Researcher: The target is the bifunctional adenosylcobinamide kinase/adenosylcobinamide-phosphate guanylyltransferase from Metabacillus fastidiosus: MHFVCGGAFQGKKKWVKSFYKLDDEQCRCFNGYSELVFPDLSSCNGIVIIEGIEMMIQSFGSVNARQEFRSILEQWMDWILSSVQNKLIIIGCEIGMGIVPLEKENRVWRDIVGWCYQDIAARASRVDKVWCGLAERLK

The starting nanobody, numbered sequentially, is: EVQLVESGGGLVQPGGSLTLSCAASGFTFSGYNMAWYRQAPGKKRELVAFILTRGTAFYMDSVKGRFTISRDNAKNSVYLQMNSLRAEDTAVYYCAAINSKLFYQSWGQGTLVTVSS

A model of the two together, with the target as the first chain:
Amino acid sequence: MHFVCGGAFQGKKKWVKSFYKLDDEQCRCFNGYSELVFPDLSSCNGIVIIEGIEMMIQSFGSVNARQEFRSILEQWMDWILSSVQNKLIIIGCEIGMGIVPLEKENRVWRDIVGWCYQDIAARASRVDKVWCGLAERLK
Amino acid sequence: EVQLVESGGGLVQPGGSLTLSCAASGFTFSGYNMAWYRQAPGKKRELVAFILTRGTAFYMDSVKGRFTISRDNAKNSVYLQMNSLRAEDTAVYYCAAINSKLFYQSWGQGTLVTVSS
């Protein structure tokens, strides 16, 4: 599992596609800004890119969001292990947002997203931070 | 069977206001997060705003300060108040019901909003 993080508009997805030498037909892409639901990968094969993971995490309606997300990560890790051709790249925007919280509980959701990013990073085999189209490998 | 029926779309002048409604049936509405999406001609469907079961609202940068999402669990309805409308807000607006535990998102049929002089 490869985790790619950075601020908004830093060219994260473009960098991922360049790094893996992918065109639009060589991967299955999911976008949290297009659909808020976490993808079920059981029907997918090959390279999967999940972008906007922060949006999918924020769409949980439960105080147990971190534990529920860990369960999803285990399902995705099982999918990765089911075939040598399966590769998962997760792209997350660092805290700052395309979304402005209006209440104190919105700050709690930002913290939960941060904790979920730690859980992704702990399980990832590689972590890169992208800034201005350039990547720094962190893991 | 989940049913989502949008209404309140129409023609409005730039700077005007419009309220969209979405009536939900066939599920326990209070247990679902709700969202509004829009699709402009020739573009992909994009998220506009979403609201959690407990009423916490999130907005995309393009609409924050102009749009307000709300829900009425007693009426099984979600609303989108749109103010200071611009030509780029012209789209078909879709209501969605989200259950992340079941990998499930249901869509309405859409309502057209046209912002033109």

Modeller: Every structure and outcome here is predicted, and none is measured.

Researcher: The first candidate swaps L to F at position 52, A to V at 57 and Y to F at 59, all in CDR2. Binder L52 rests against target S59 and W109, A57 has no steady partner, and Y59 grazes target G98 and I99. How does predicted affinity change?

Modeller: It falls sharply, and no reliable pose emerges. Phenylalanine may crowd position 52, but no swap is isolated.

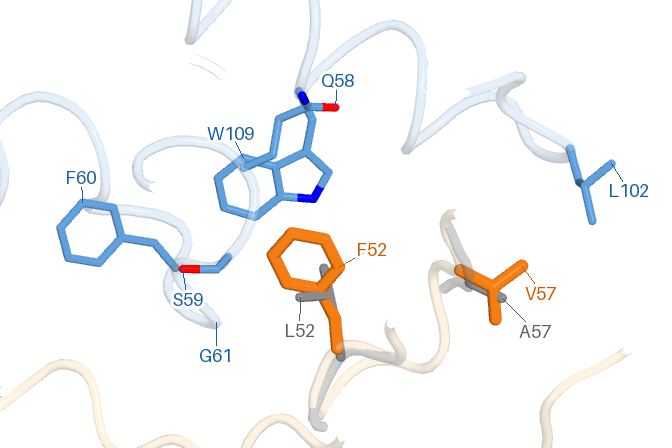
L to F at 52 and A to V at 57 are overlaid on the earlier pose, with old side chains gray, new ones orange, and target residues, including S59 and W109, blue. In every panel, a dashed line is a polar contact in that particular model; only those that persist from model to model count as bonds in the text.

Researcher: Next come F to T at 50, S to L at 100 and Y to W at 104. Binder F50 covers target L36, M55, Q58 and S59; in CDR3, S100 hydrogen-bonds to target S59 and meets F60, while Y104 grazes target V37. Does this outperform the incumbent?

Modeller: No, it is predicted to underperform badly, without a dependable pose. Losing the broad aromatic contact is one plausible cause.

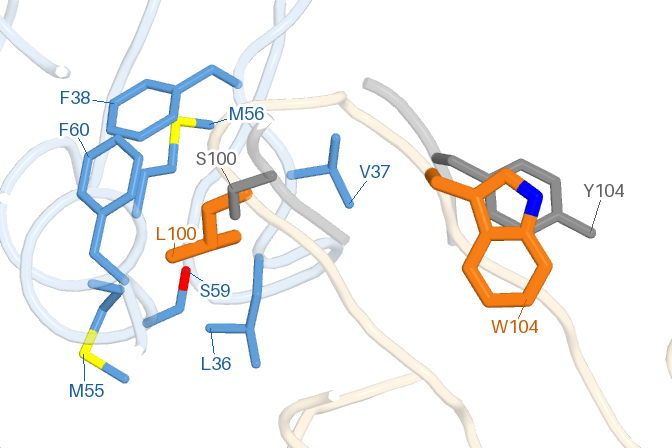
S to L at 100 and Y to W at 104 are overlaid on the earlier pose near target V37 and F60.

Researcher: How would I to V at 98, which touches target L36, and S to N at 100 change the interaction?

Modeller: Predicted binding would hardly change. Both residues add contact with target V37, and N100 hydrogen-bonds to the target's F38 backbone, without net benefit.

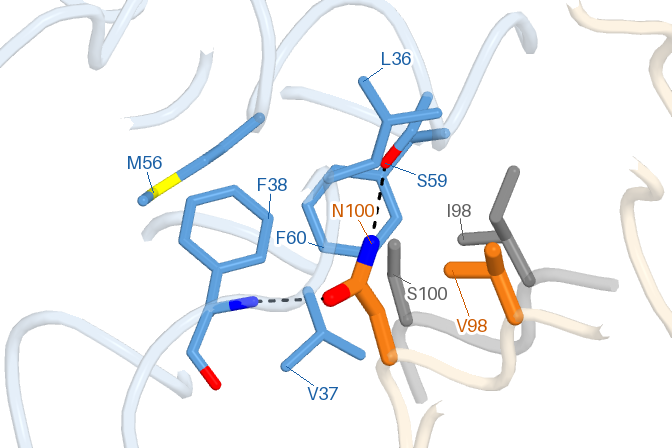
I to V at 98 and S to N at 100 appear beside target V37 and F38.

Researcher: Binder R54 grazes target V63, and T56 hydrogen-bonds to target E105. Do R to K at 54 and T to I at 56 bring stronger binding?

Modeller: No, modelled binding matches the incumbent. K54 finds no steady partner and I56 merely leans on target E105, suggesting that hydrogen bond is dispensable.

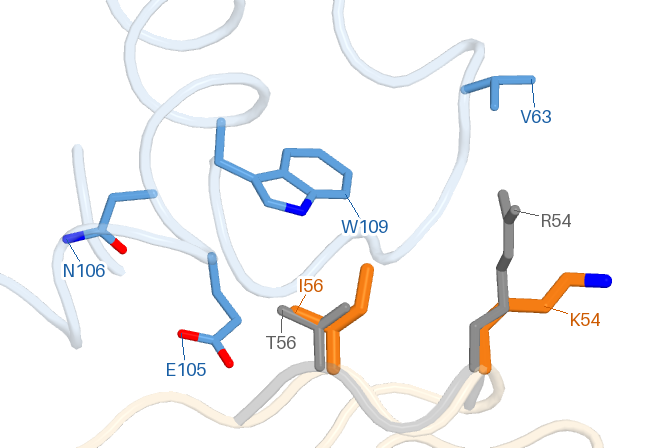
R to K at 54 and T to I at 56 appear with target V63 and E105.

Researcher: Does Y to T at 104, where tyrosine only brushes target V37, give tighter binding?

Modeller: Yes, predicted binding is tighter, making this the incumbent. T104 still just brushes that valine. Binder I98 gains contact with it, while L47 loses a backbone hydrogen bond to target Y33. These contacts don't readily explain the gain.

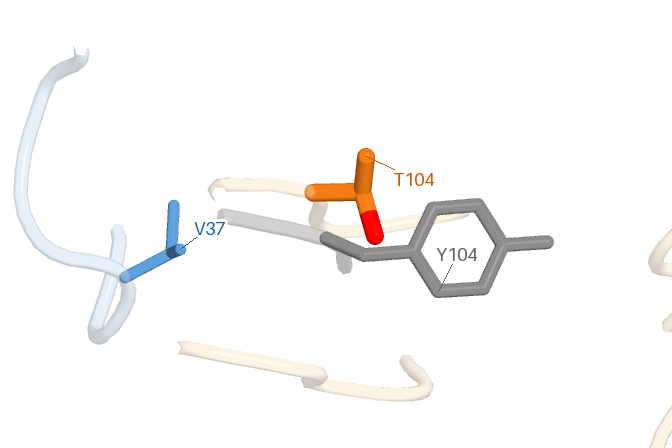
Y to T at 104 appears beside target V37.

Researcher: Binder F58 lies against target W109. What happens to affinity with F to I at 58 and T to N at 104?

Modeller: Predicted affinity falls. I58 only skims target Q58, and N104 stays peripheral. Lost aromatic packing may contribute.

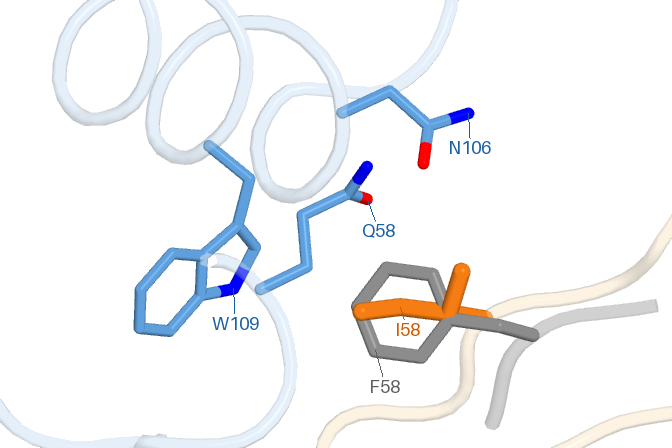
F to I at 58 appears with target Q58 and W109.

Researcher: Binder F103 lies across target F38, P39 and D40. Does swapping F to N at both 50 and 103 beat the incumbent?

Modeller: No, it computes as far weaker, with no trustworthy pose. Small polar amides probably cannot replace these rings against largely hydrophobic patches.

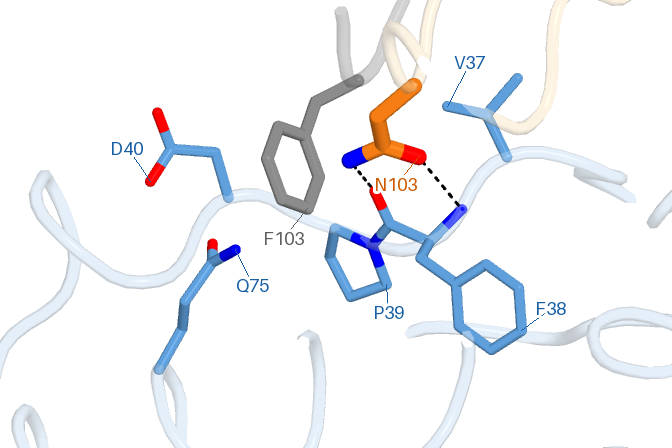
F to N at 103 appears by target F38, P39 and D40.

Researcher: Binder L52 now touches target S59, G61 and W109, T56 has no steady partner, and S100 meets target F60. What would L to T at 52, T to S at 56 and S to N at 100 do to the interaction?

Modeller: They are predicted to strengthen it, and all carry forward. T52 keeps target G61, S56 stays free, and N100 contacts target V37 and F38, hydrogen-bonding to the latter's backbone. That bond may help, but asparagine earlier gave a tie alongside another swap, so credit is uncertain.

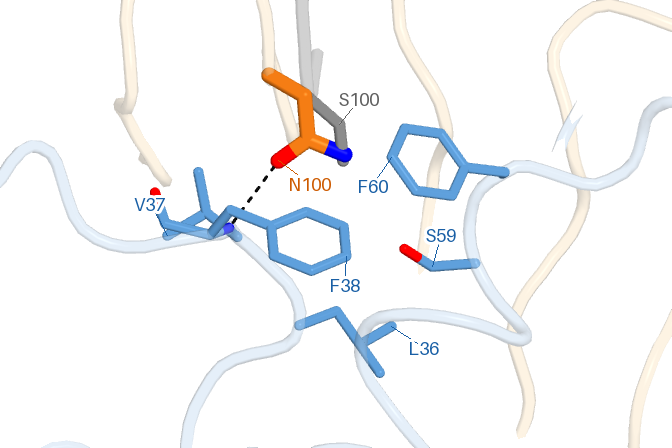
S to N at 100 appears beside target V37 and F38.

Researcher: Binder N99 grazes target V37; Q105 touches target E35 and V37 and hydrogen-bonds to the L36 and V37 backbone. Do N to Y at 99 and Q to K at 105 strengthen binding?

Modeller: No, predicted binding weakens greatly, leaving the pose uncertain. Lysine's side chain cannot both donate and accept hydrogen bonds as glutamine's does, which may matter.

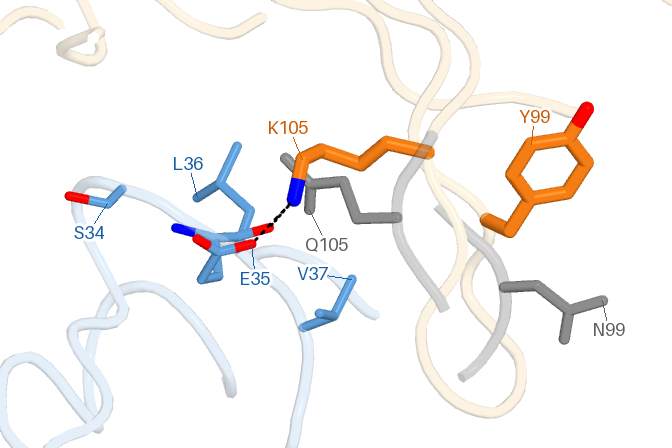
N to Y at 99 and Q to K at 105 appear near target L36 and V37.

Researcher: Does N to Y at 100, replacing the amide bonded to target F38, tighten binding?

Modeller: No, modelled binding is weaker. Tyrosine lies against target F60 and E68 instead, which apparently doesn't repay the lost contacts.

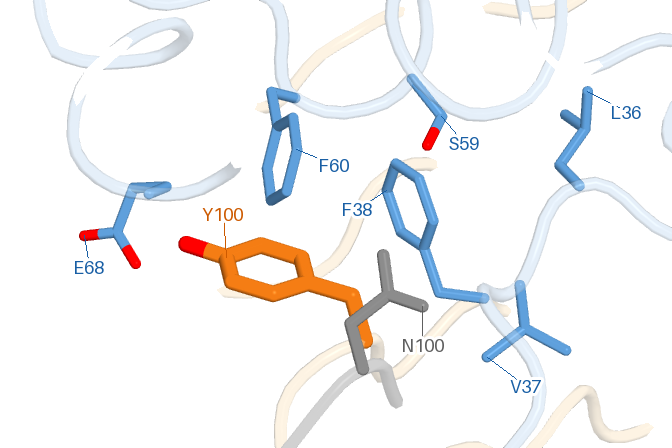
N to Y at 100 appears with target F38, F60 and E68.

Researcher: And how does affinity respond to N to W at that same position?

Modeller: Predicted affinity falls. Tryptophan also shifts to target F60 and E68, suggesting large rings don't fit where asparagine sits.

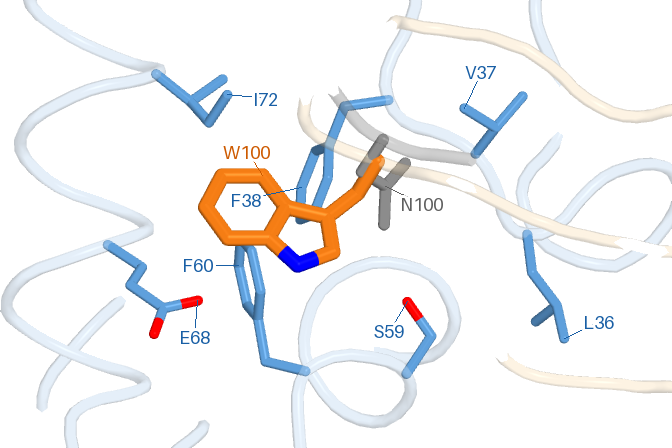
N to W at 100 appears with target F38, F60 and E68.

Researcher: In CDR1, N33 hydrogen-bonds to the target's S59 backbone, while binder F103 and Q105 hold the target loop from E35 to D40. Does combining N to R at 33, F to L at 103 and Q to R at 105 outperform the incumbent?

Modeller: No, it is predicted to do far worse, with no convincing pose. Disturbing several anchors together may be too much.

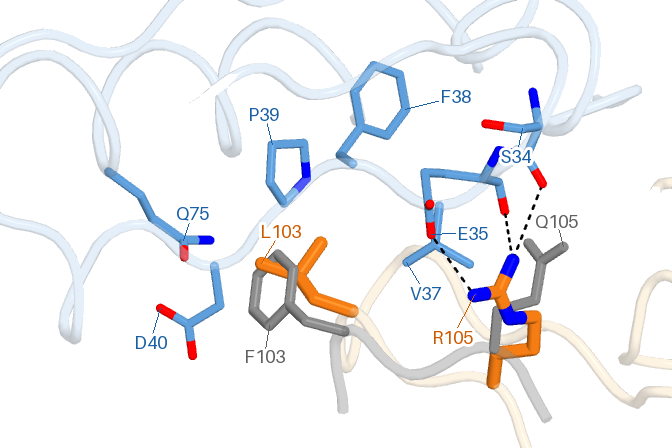
F to L at 103 and Q to R at 105 appear along target E35, V37 and F38.

Researcher: Binder R54 now brushes target S62. How would R to D at 54, with N to V at 33, affect the interaction?

Modeller: They would greatly strengthen predicted binding, and both join the incumbent. V33 rests on target S59, as binder T52 now does, and D54 hydrogen-bonds to the target's S62 backbone. A short carboxylate plausibly suits that loop's backbone, though either swap could drive the gain.

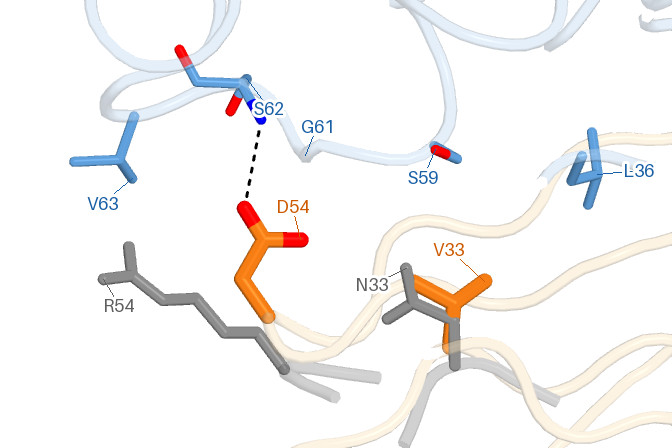
R to D at 54 and N to V at 33 appear near target S59 and S62.

Researcher: Binder N100 now hydrogen-bonds to target S59 as well as F38. Does N to R at 100 bring stronger binding?

Modeller: No, computed binding weakens sharply. Arginine meets target F60 and forms a salt bridge with E68, but asparagine's bonds vanish, as does binder Y37's bond to target L36. The charge pair seems poor compensation.

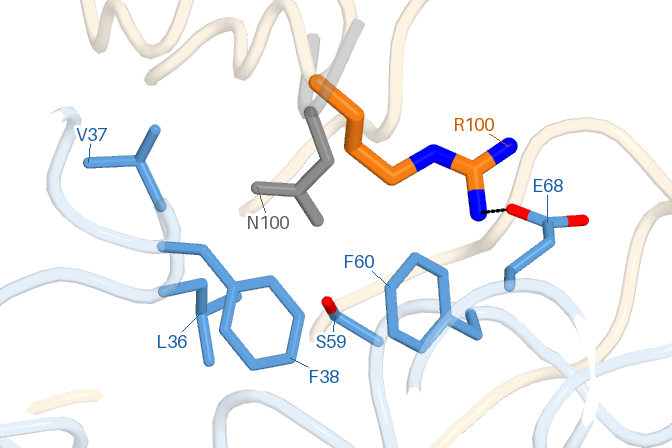
N to R at 100 appears with target F60 and E68.

Researcher: Take F to W at 50, D to E at 54 and N to P at 100. Binder F50 covers target L36, Q58 and S59, and the others bond to target backbone. Is binding tighter?

Modeller: No, it is predicted to be much weaker, although W50 hydrogen-bonds to target Q58, and E54 to target S62 and V63. P100 touches only target F60. Losing asparagine's bonds or constraining CDR3 may outweigh the additions.

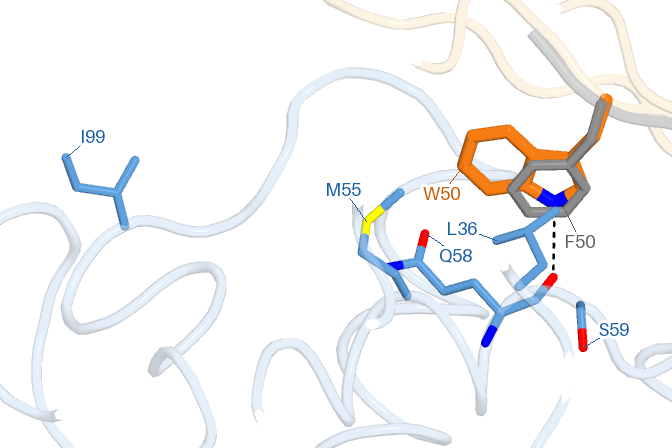
F to W at 50 appears against target L36, M55 and Q58.

Researcher: Binder F58 now meets target P101, and I98 meets target L36 and V37. How does affinity change with F to H at 58 and I to M at 98?

Modeller: Predicted affinity drops. H58 moves to target Q58 and W109, and M98 reaches target S59, which binder F50 loses. The longer methionine may disturb its neighbours, but the cause isn't isolated.

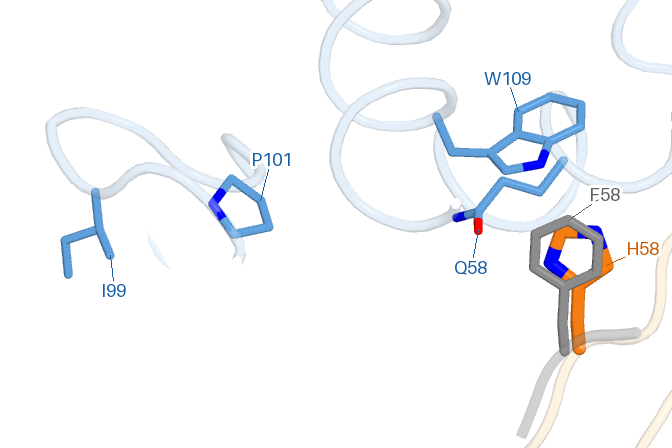
F to H at 58 appears with target Q58, P101 and W109.

Researcher: Does Q to Y at 105, where glutamine bonds to the target's L36 and V37 backbone, outperform the incumbent?

Modeller: No, it underperforms heavily in the prediction. Tyrosine hydrogen-bonds to target E35 and L36 but not V37, and binder Y37 loses its backbone bond. The ring probably disrupts the fit along this loop.

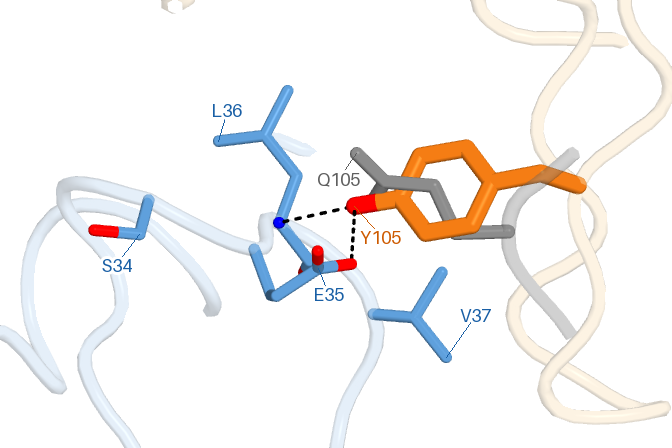
Q to Y at 105 appears beside target E35, L36 and V37.

Researcher: Binder V33 and F50 share target S59, and F103 touches target F38, D40 and I72. How would V to Y at 33, F to W at 50 and F to T at 103 alter the interaction?

Modeller: They are expected to weaken it severely, and no credible pose forms. Crowding at one patch and lost packing at the other could both contribute.

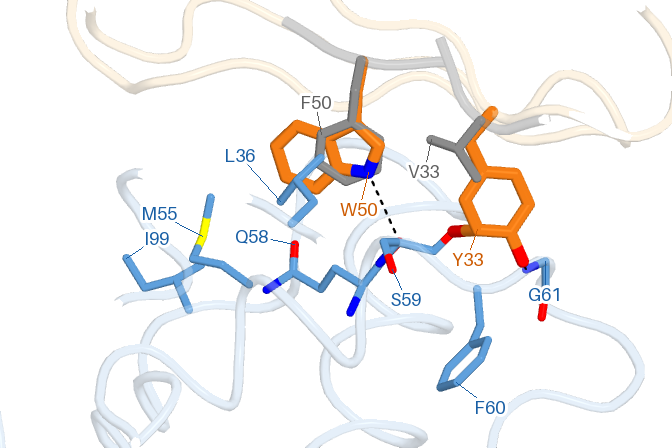
F to W at 50 and V to Y at 33 appear near target L36 and S59.

Researcher: Which design is best overall?

Modeller: The incumbent, with V33, T52, D54, S56, N100 and T104, is predicted to bind far better than the start: EVQLVESGGGLVQPGGSLTLSCAASGFTFSGYVMAWYRQAPGKKRELVAFITTDGSAFYMDSVKGRFTISRDNAKNSVYLQMNSLRAEDTAVYYCAAINNKLFTQSWGQGTLVTVSS

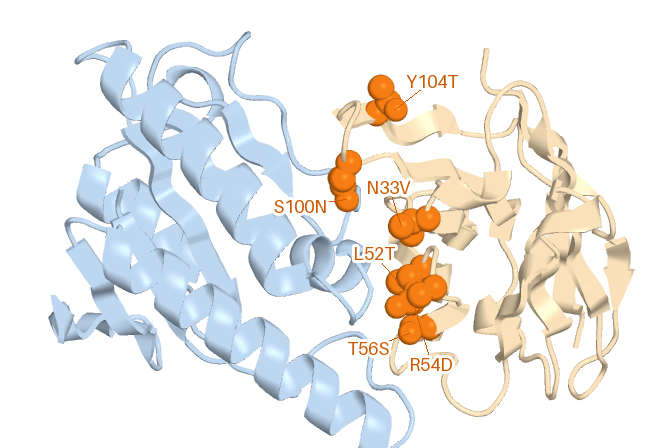
The whole complex shows the target in pale blue, the binder in pale orange and the changed side chains as orange spheres.

Researcher: What does this target want from a binder?

Modeller: The predictions favor hydrogen bonds to its loop backbones: binder Y37, Q105 and N100 along target L36 to F38, and binder D54 at target S62. Around these, they favor hydrophobic packing from binder F50, F58, I98 and F103, with compact side chains at 33 and 52, although that evidence comes from combined swaps. Threonine at 104 helps on its own.

They disfavor large rings or arginine at 100 and tyrosine at 105, and every candidate replacing binder F50 or F103 fares far worse. An added salt bridge or hydrogen bond seems a poor trade when it costs the bonds along target L36 to F38.